# Fitting an antibody to the charged flank of an acyl carrier protein

A binder to this site has to reconcile two kinds of chemistry. Its helices present arginine, lysine, glutamate and aspartate, which give up water only at a cost. Among them lie a few hydrophobic side chains and a short loop with exposed backbone. Covering the greasy parts means bringing the binder close to charges of both signs.

The target was an acyl carrier protein from Nocardiaceae, and the binder was an antibody Fv. All structures and binding effects described here were computed, and none was measured.

Target sequence: MATQFTLEDLRRILREGSGDSAGLDGDFAEIEFETLGYESLALLETTSRIKREFGVTLDDDAVVAATTPQQLVDLVNTALLADAQAP

Starting Fv: VH: EVQLVQSGAEVKKPGASVKVSCKASGYTFTTFLMYWVRQAPGQGLEWIGEIWPNNGETNFNEKFKSRATLTVDTSTSTAYLELSSLRSEDTAVYYCARMGIDNYWGQGTLVTVSS VL: DIQMTQSPSSLSASVGDRVTITCKASQNVDSMLAWFQQKPGKAPKGLIYSASSLQSGVPSRFSGSGSGTDFTLTISSLQPEDFATYYCQQTYDDTWTFGQGTKVEIK

Predicted structure:
């Protein structure tokens, strides 16, 4: 059973930390955060919650570069997969 | 497999310091947050603090902030808790843990503080 | 600090019973709440993260619910191996407060 961070996890975290957006109700994976109505402060809150809930570090520059939900999900899962590759 | 192996039991006198080690294996040490928690005999769990091994940033339970030090040695994948100015109420089992979506706990280190 | 209050402090139940443990936060913690099981002489084991998400390898008879200030851990059909103390923990702020624990005894 692979433990993964999902788009559903991200949907929940965005709603709880930064409020709802109509765009979150559907397929939001490729809709830019700015288009969804989430600005820099909201994304800082979102990444802070991800780090705390999942106990994982995220590269700050990579977080800034992740402009869509799918890109952020991929970034988090890349960090979580480092667990499976430990020496 | 992920393992957290802690140093052995300690007996200390009031006013002394103790340093507990936690050696991590089976995962990339710097990617995951390390927590420290204690449990006094017959009592519940009490969070002490956390450390991010990648950069050494820490957060502490205010109760412990003046007496606790958390460090890591990334070359040995080892986390350390040092607690100073020990009192009898610091008698507890001390745990390191990697918590989050997956949970791994050390076996615990009993620290006994008595005169 | 965010205070976490569990109810009851202890309970006795029979194998097969539905057991419900509650955890109340002194302020909003959204869904940032975890549940742990601890057996005597052992380190705690994670059961639930993010209020309702089951940890890997945890039996499906365990479930969590709630958000905000009121949270519930439910064991749908109590088994002999579920004799333990259960703790909630808020992960909302950097005080990481645990509840005082609920001891579950099998009749």
């Amino acid at each position: 059973m692979a433990t993964q961070f999902t788009l559903e996890d991200l949907r929940r975290i965005l709603r709880e930390g930064s409020g709802d957006s109509a765009g979150l109700d559907g397929d939001f994976a490729e809709i830019e955060f700015e288009t969804l109505g989430y600005e820099s402060l909201a994304l800082l809150e979102t990444t802070s919650r991800i780090k705390r809930e999942f106990g994982v570090t995220l590269d700050d520059d990579a977080v800034v570069a992740a402009t869509t939900p799918q890109q952020l999900v991929d970034l988090v899962n890349t960090a979580l997969l480092a667990d499976a590759q430990a020496p | 497999e992920v393992q957290l192996v802690q140093s052995g039991a300690e007996v200390k006198k009031p006013g002394a310091s103790v340093k507990v080690s936690c050696k991590a294996s089976g995962y990339t040490f710097t990617t995951f947050l390390m927590y420290w928690v204690r449990q006094a005999p017959g009592q519940g769990l009490e969070w002490i603090g956390e450390i991010w091994p990648n950069n050494g940033e820490t957060n502490f339970n205010e109760k412990f902030k003046s007496r606790a030090t958390l460090t890591v040695d990334t070359s040995t994948s080892t986390a350390y808790l040092e607690l100073s100015s020990l009192r009898s109420e610091d008698t507890a089992v001390y745990y390191c843990a990697r918590m989050g979506i997956d949970n791994y706990w050390g076996q615990g280190t009993l620290v006994t503080v008595s005169s | 600090d965010i205070q976490m209050t569990q109810s009851p402090s202890s309970l006795s139940a029979s194998v097969g019973d539905r057991v419900t443990i509650t955890c109340k936060a002194s302020q909003n913690v959204d869904s940032m709440l975890a549940w742990f099981q601890q057996k005597p002489g052992k380190a705690p084991k994670g059961l639930i993260y993010s209020a309702s998400s089951l940890q890997s390898g945890v039996p499906s008879r365990f479930s969590g619910s709630g958000s905000g200030t009121d949270f519930t851990l439910t064991i749908s059909s109590l088994q002999p191996e579920d004799f333990a103390t259960y703790y909630c923990q808020q992960t909302y702020d950097d005080t990481w407060t645990f509840g005082q624990g609920t001891k579950v005894e099998i009749k």

Heavy- and light-chain residues carry the prefixes H: and L:, while target residues have none. Numbering runs sequentially along each chain rather than following an antibody scheme.

In the starting model, the heavy chain covered the Gly55–Thr57 loop and the helix bearing Leu80 and Asp83. The light chain faced Arg12, Glu16, Arg49, Arg52 and Glu53. Each mutant was made from, and compared with, the best design up to that point, called the template.

## L:Tyr92→Lys

Lysine in place of L:Tyr92 was predicted to be tolerated, with affinity about the same. The tyrosine, in CDR-L3, had only grazed Arg49 and Arg52, and the lysine made no lasting contact with the target. A positive charge near arginines might seem risky, but this flexible side chain could presumably stay clear of them. The template was unchanged.

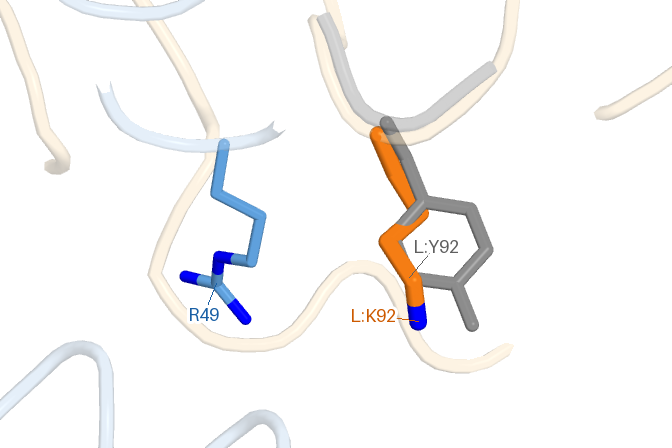
L:Tyr92→Lys near Arg49, with the old side chain in gray, the new one in orange and the target's residues in blue. In every panel, a dashed line is a polar contact in that particular model; the text follows the consensus of the predictions, so the two can differ.

## H:Tyr27→Ile

Predicted affinity rose when H:Tyr27 became isoleucine. Both side chains lay against Asp83, so the contact at this CDR-H1 position changed little. Elsewhere, H:Met99 came to rest on Phe54 and Gly55, while L:Met32 lost touch with Arg49. The smaller, branched residue may have let the heavy chain settle more closely onto the target. This mutant became the template.

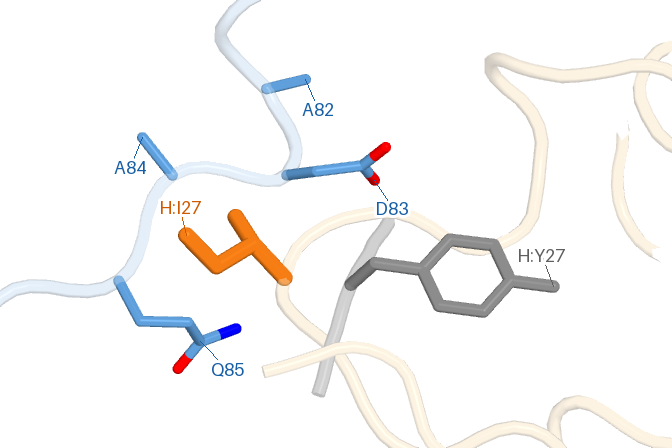
H:Tyr27→Ile beside Ala82, Asp83, Ala84 and Gln85, with the old binder overlaid on the new pose.

## L:Trp96→Ile

The modelled interaction got weaker with isoleucine at L:Trp96. The new side chain still touched Arg52, but an aliphatic group cannot offer a guanidinium the broad aromatic face that an indole can.

The heavy chain shifted too. H:Phe32 left Val56 and Leu80, and H:Trp52 left Gly55, while H:Thr30 and H:Thr31 formed hydrogen bonds to Thr57 and Asp83, respectively. Those polar gains apparently did not repay the lost packing, and the tryptophan stayed.

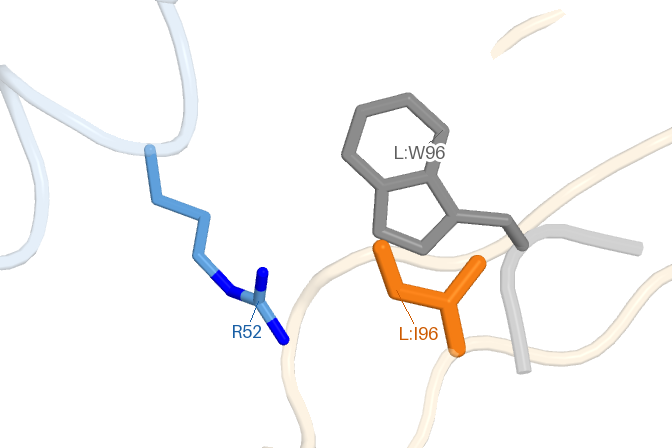
L:Trp96→Ile next to Arg52.

## L:Thr91→Ser

Trimming L:Thr91 to serine lowered predicted affinity. In the template this CDR-L3 threonine only brushed Arg52, whereas the serine hydrogen-bonded to it through its backbone. H:Thr30 also gained a bond to Thr57, and H:Arg98 one to the backbone of Phe54.

Against that, H:Phe32 came away from Val56 and Leu80, H:Glu50 lost its salt bridge to Arg52, and H:Asp102 approached the like-charged Asp83. The cost seems to have come from this wider rearrangement, and the mutation was set aside.

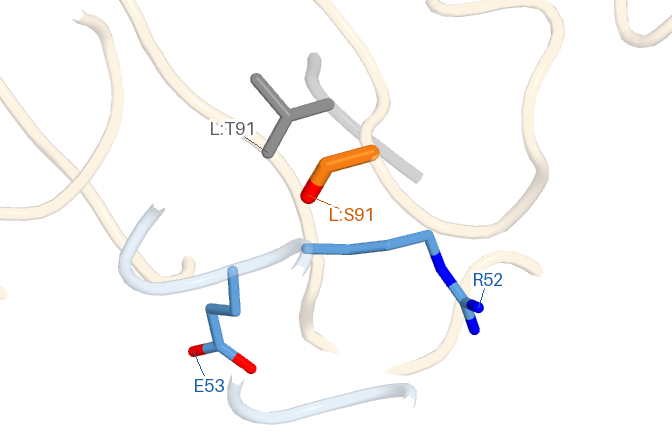
L:Thr91→Ser with Arg52 and Glu53.

## H:Asp102→Glu

Lengthening H:Asp102 to glutamate was predicted to be damaging. Neither acid held a steady contact with the target from this CDR-H3 position. The backbone of L:Tyr92 gained a hydrogen bond to Arg52, but the H:Glu50–Arg52 salt bridge disappeared, as did the contact between H:Met99 and Phe54. The extra methylene probably acted indirectly, by disturbing the loop. Aspartate was retained.

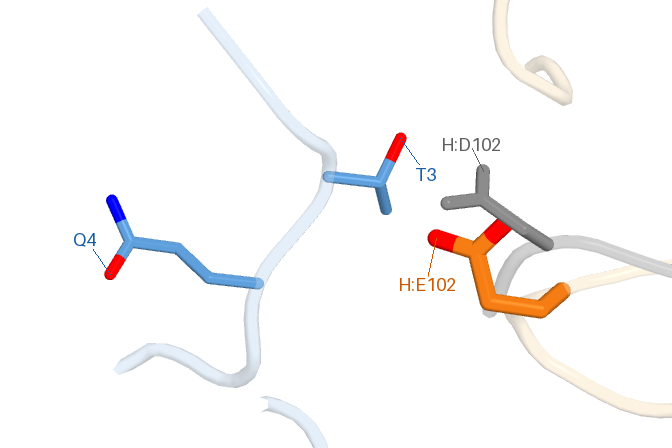
H:Asp102→Glu with Thr3 and Gln4.

## L:Asp30→Leu

Swapping L:Asp30 for leucine left predicted binding much as it was. The aspartate had a mixed position in CDR-L1, forming a salt bridge with Arg49 while pressing against the like-charged Glu16. Leucine kept the contact with Glu16 without either charge interaction, and L:Met32 regained Arg49. The lost attraction and the relieved repulsion may have roughly cancelled. The template kept its aspartate.

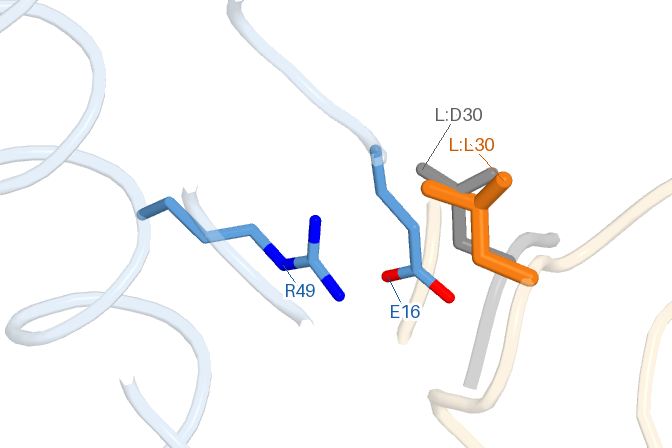
L:Asp30→Leu with Glu16 and Arg49.

## H:Gly26→Arg

Predicted binding was stronger with arginine replacing H:Gly26. Neither residue made a persistent contact with the target. Nearby, H:Thr31 came to lie against Ala82, while H:Asp102 moved close to Asp83, which would hardly be expected to help.

The contacts therefore explain little. Replacing glycine could have stiffened the start of CDR-H1, or the positive charge could have suited this acidic target at a distance. The mutant became the template, carrying both H:Arg26 and H:Ile27.

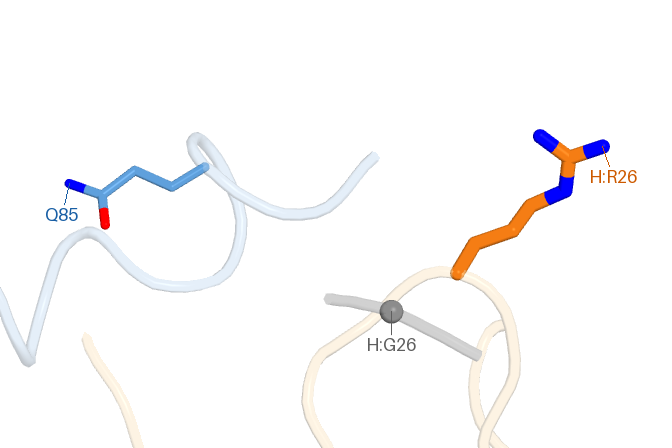
H:Gly26→Arg with Gln85.

## H:Leu33→Glu

With glutamate at H:Leu33, predicted affinity fell sharply. The leucine had rested against Gly55 and shared a backbone-to-backbone hydrogen bond with it. The mutant could not be placed on the target with confidence, so its contacts are unknown. A plausible reading is that a carboxylate is costly to bury against a glycine, which has no side chain to compensate the charge. Leucine stayed.

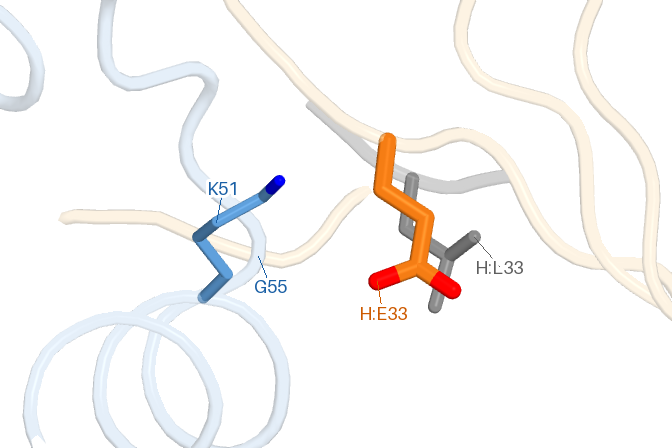
H:Leu33→Glu with Lys51 and Gly55.

## L:Asp30→Leu

On the template that now included H:Arg26, leucine at L:Asp30 made no real difference to predicted affinity. This time it only skimmed Glu16 and Arg49. As before, the salt bridge went together with the repulsion, which suggests that the aspartate contributed little on balance. The mutation was not adopted.

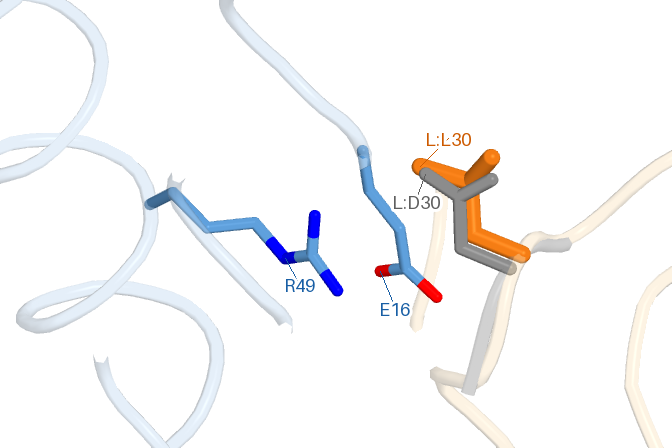
L:Asp30→Leu shown with the target's Glu16 and Arg49.

## H:Glu50→Asp

Shortening H:Glu50 to aspartate weakened the modelled interaction. The glutamate had reached from CDR-H2 to form a salt bridge with Arg52. Aspartate carried the same charge but found no steady partner, most likely because it was a methylene too short. H:Ile27 also lost contact with Asp83, and H:Asn54 with Thr57. The template kept glutamate.

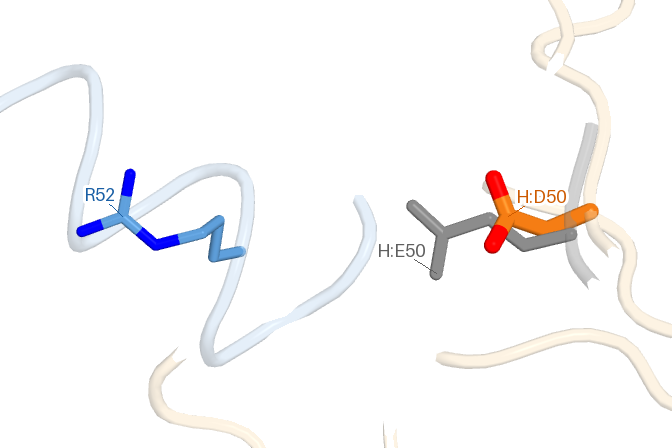
H:Glu50→Asp with Arg52.

## H:Thr31→His

Predicted affinity was lower for the mutant with histidine at H:Thr31. Histidine preserved the threonine's backbone hydrogen bonds to Thr57 and its contact with Ala82. The only contact lost was that of H:Ile27 with Asp83. The bulkier ring may have nudged CDR-H1, but so small a change does not clearly account for the result. Threonine remained.

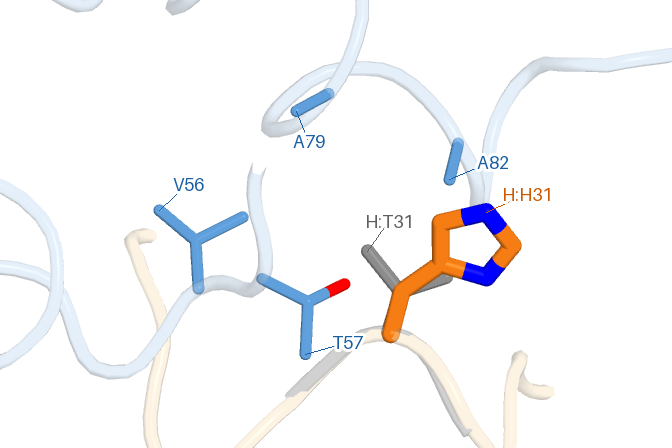
H:Thr31→His with Val56, Thr57, Ala79 and Ala82.

## H:Thr28→Ala

Alanine at H:Thr28 was predicted to be tolerated, with no clear gain or loss. Removing the hydroxyl removed a side-chain hydrogen bond to Asp83, but the backbone bond to that residue and the contact with Ala82 survived. The hydroxyl's bond was probably worth little, as is common where water can take its place. The template did not change.

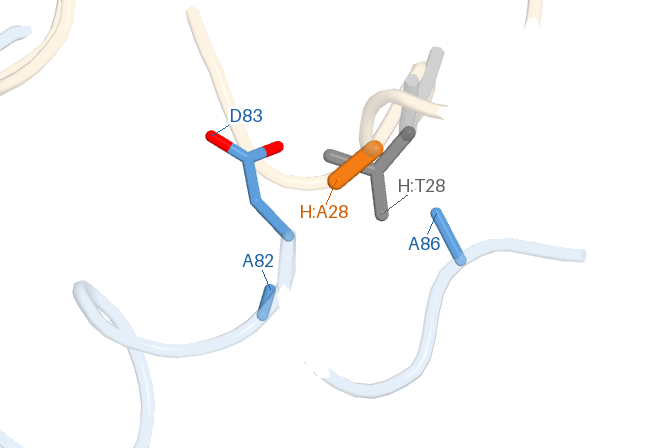
H:Thr28→Ala with Ala82, Asp83 and Ala86.

## H:Trp52→Tyr

Predicted binding became far weaker when H:Trp52 was changed to tyrosine. From CDR-H2, the indole had spread across Lys51, Gly55, Val56 and Thr57. Tyrosine reached only Thr57. Glycine leaves the backbone open to a large, flat side chain, and the smaller ring apparently could not cover that surface. Tryptophan was kept.

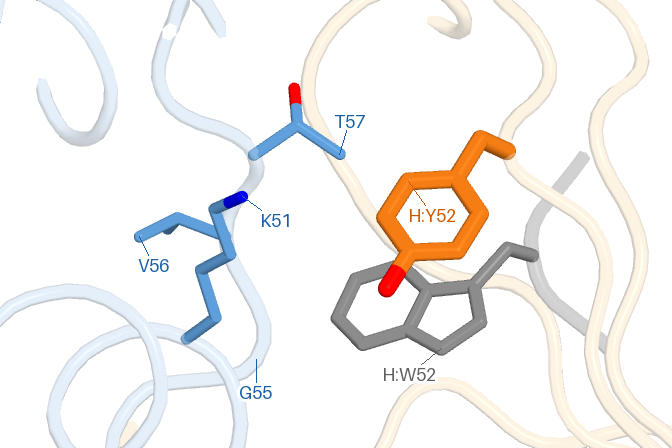
H:Trp52→Tyr with Lys51, Gly55, Val56 and Thr57.

## H:Trp52→Phe

Phenylalanine at H:Trp52 was also predicted to be severely damaging. Like tyrosine, it touched Thr57 alone, and here H:Met99 lost Gly55 as well. Because the single ring fared badly with or without a hydroxyl, the likely requirement is the size and shape of the indole. The template again kept tryptophan.

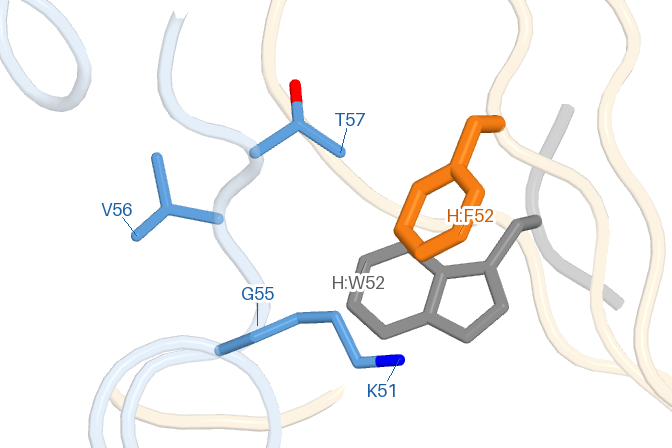
H:Trp52→Phe with Lys51, Gly55, Val56 and Thr57.

## L:Ser50→Arg

Introducing arginine at L:Ser50 made the modelled interaction much weaker. The serine, in CDR-L2, had sat against Glu53 and hydrogen-bonded to it. Arginine might have been expected to pair with that glutamate, but it lay against Phe54 instead, with its charge close to Arg12.

On the heavy chain, H:Thr28 lost its side-chain bond to Asp83 and H:Thr31 left Ala82, although H:Asp102 did move away from Asp83. Excess length and charge repulsion probably both contributed. Serine stayed.

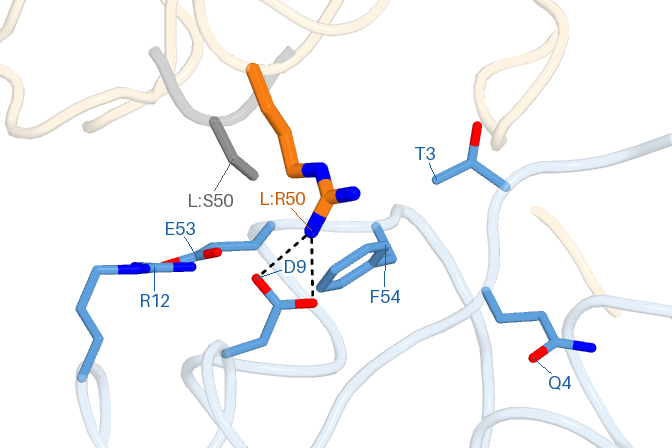
L:Ser50→Arg with Thr3, Gln4, Asp9, Arg12, Glu53 and Phe54.

## L:Asp30→Arg

Reversing the charge at L:Asp30 with arginine left predicted affinity about level. The arginine lay against Glu16 without forming a salt bridge, and the aspartate's pairing with Arg49 and repulsion from Glu16 were both gone. Acidic, hydrophobic and basic residues had now all fared alike, suggesting a permissive position between opposite charges. The template was left as it was.

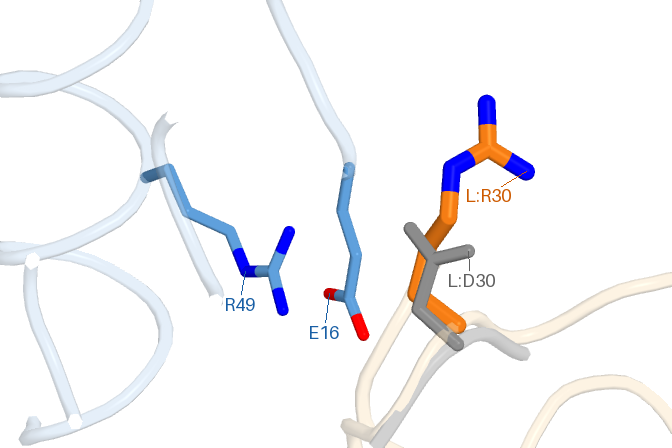
L:Asp30→Arg with Glu16 and Arg49.

## H:Arg98→Lys

Replacing H:Arg98 with lysine caused a large fall in predicted affinity. Lysine still formed the salt bridge from CDR-H3 to Asp83, but the surroundings changed. H:Thr28 gave up its hydrogen bonds to Asp83 for one to the backbone of Ala82, and H:Phe32 lost Val56. Arginine's planar, multiply bonding guanidinium may have held Asp83 and CDR-H1 in an arrangement that a simple amine could not. Arginine was retained.

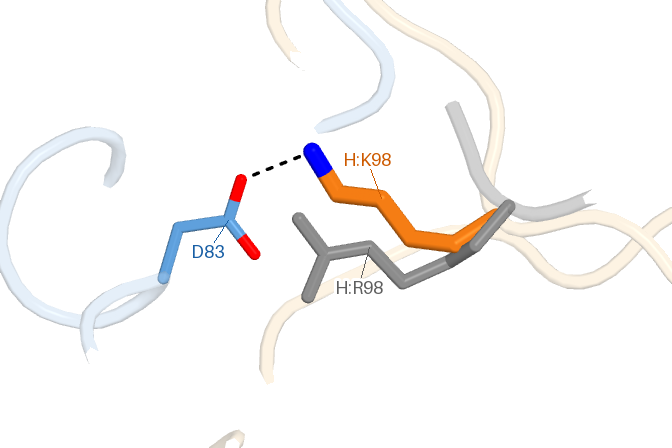
H:Arg98→Lys with Asp83.

## L:Thr91→Ser

On the template carrying H:Arg26, serine at L:Thr91 was predicted to be advantageous. Both threonine and serine made only glancing contact with Arg52, and no other contacts changed, so they offer no explanation for the gain.

The same mutation had lowered predicted affinity earlier, when it came with losses at H:Phe32 and H:Glu50. The templates differed only at H:26, so the effect may depend on that background, or may reflect variation between modelled poses. This mutant became the template.

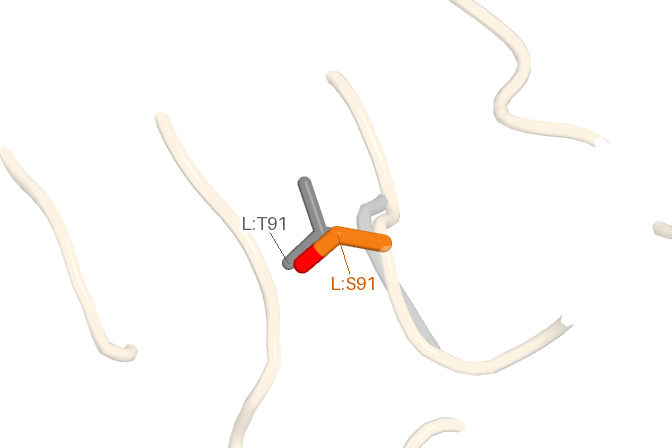
L:Thr91→Ser, with no target residue close enough to be drawn.

## The final design

The best design combined H:Gly26→Arg + H:Tyr27→Ile + L:Thr91→Ser. Its predicted binding was far stronger than that of the starting Fv, and its interface was modelled with moderate confidence.

Final Fv: VH: EVQLVQSGAEVKKPGASVKVSCKASRITFTTFLMYWVRQAPGQGLEWIGEIWPNNGETNFNEKFKSRATLTVDTSTSTAYLELSSLRSEDTAVYYCARMGIDNYWGQGTLVTVSS VL: DIQMTQSPSSLSASVGDRVTITCKASQNVDSMLAWFQQKPGKAPKGLIYSASSLQSGVPSRFSGSGSGTDFTLTISSLQPEDFATYYCQQSYDDTWTFGQGTKVEIK

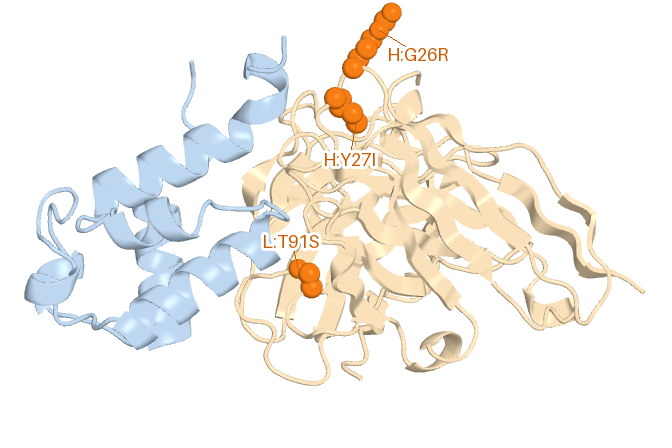
The whole final complex, with the target in pale blue, the binder in pale orange and the side chains that differ from the start as orange spheres.

## What this target wants from a binder

The predictions favored close coverage of the Gly55–Thr57 loop, with a full indole at H:52, an uncharged leucine at H:33, and threonine over histidine at H:31. Backbone hydrogen bonds from H:31 and H:33 accompanied that packing. H:Phe32 on Val56 and Leu80, and H:Met99 on Phe54, were never mutated, but their contacts were often lost when predicted affinity fell.

Around the target's charges, the models favored particular shapes. Asp83 was best met by arginine at H:98, and Glu53 by the small hydroxyl of L:Ser50. Near Arg52, tryptophan was preferred at L:96 and glutamate at H:50, although neither held a steady contact in the final model.

The predicted gains came from positions with modest or no direct contact: arginine at H:26, isoleucine at H:27 and, less consistently, serine at L:91. L:30, L:92 and H:28 accepted the substitutions tried.

The predictions argued against a smaller ring or a buried acid over Gly55, and against a long positive side chain near Arg12. They also warned against assuming that a swap is safe because it keeps the charge, since H:Arg98→Lys, H:Glu50→Asp and H:Asp102→Glu all lowered predicted affinity.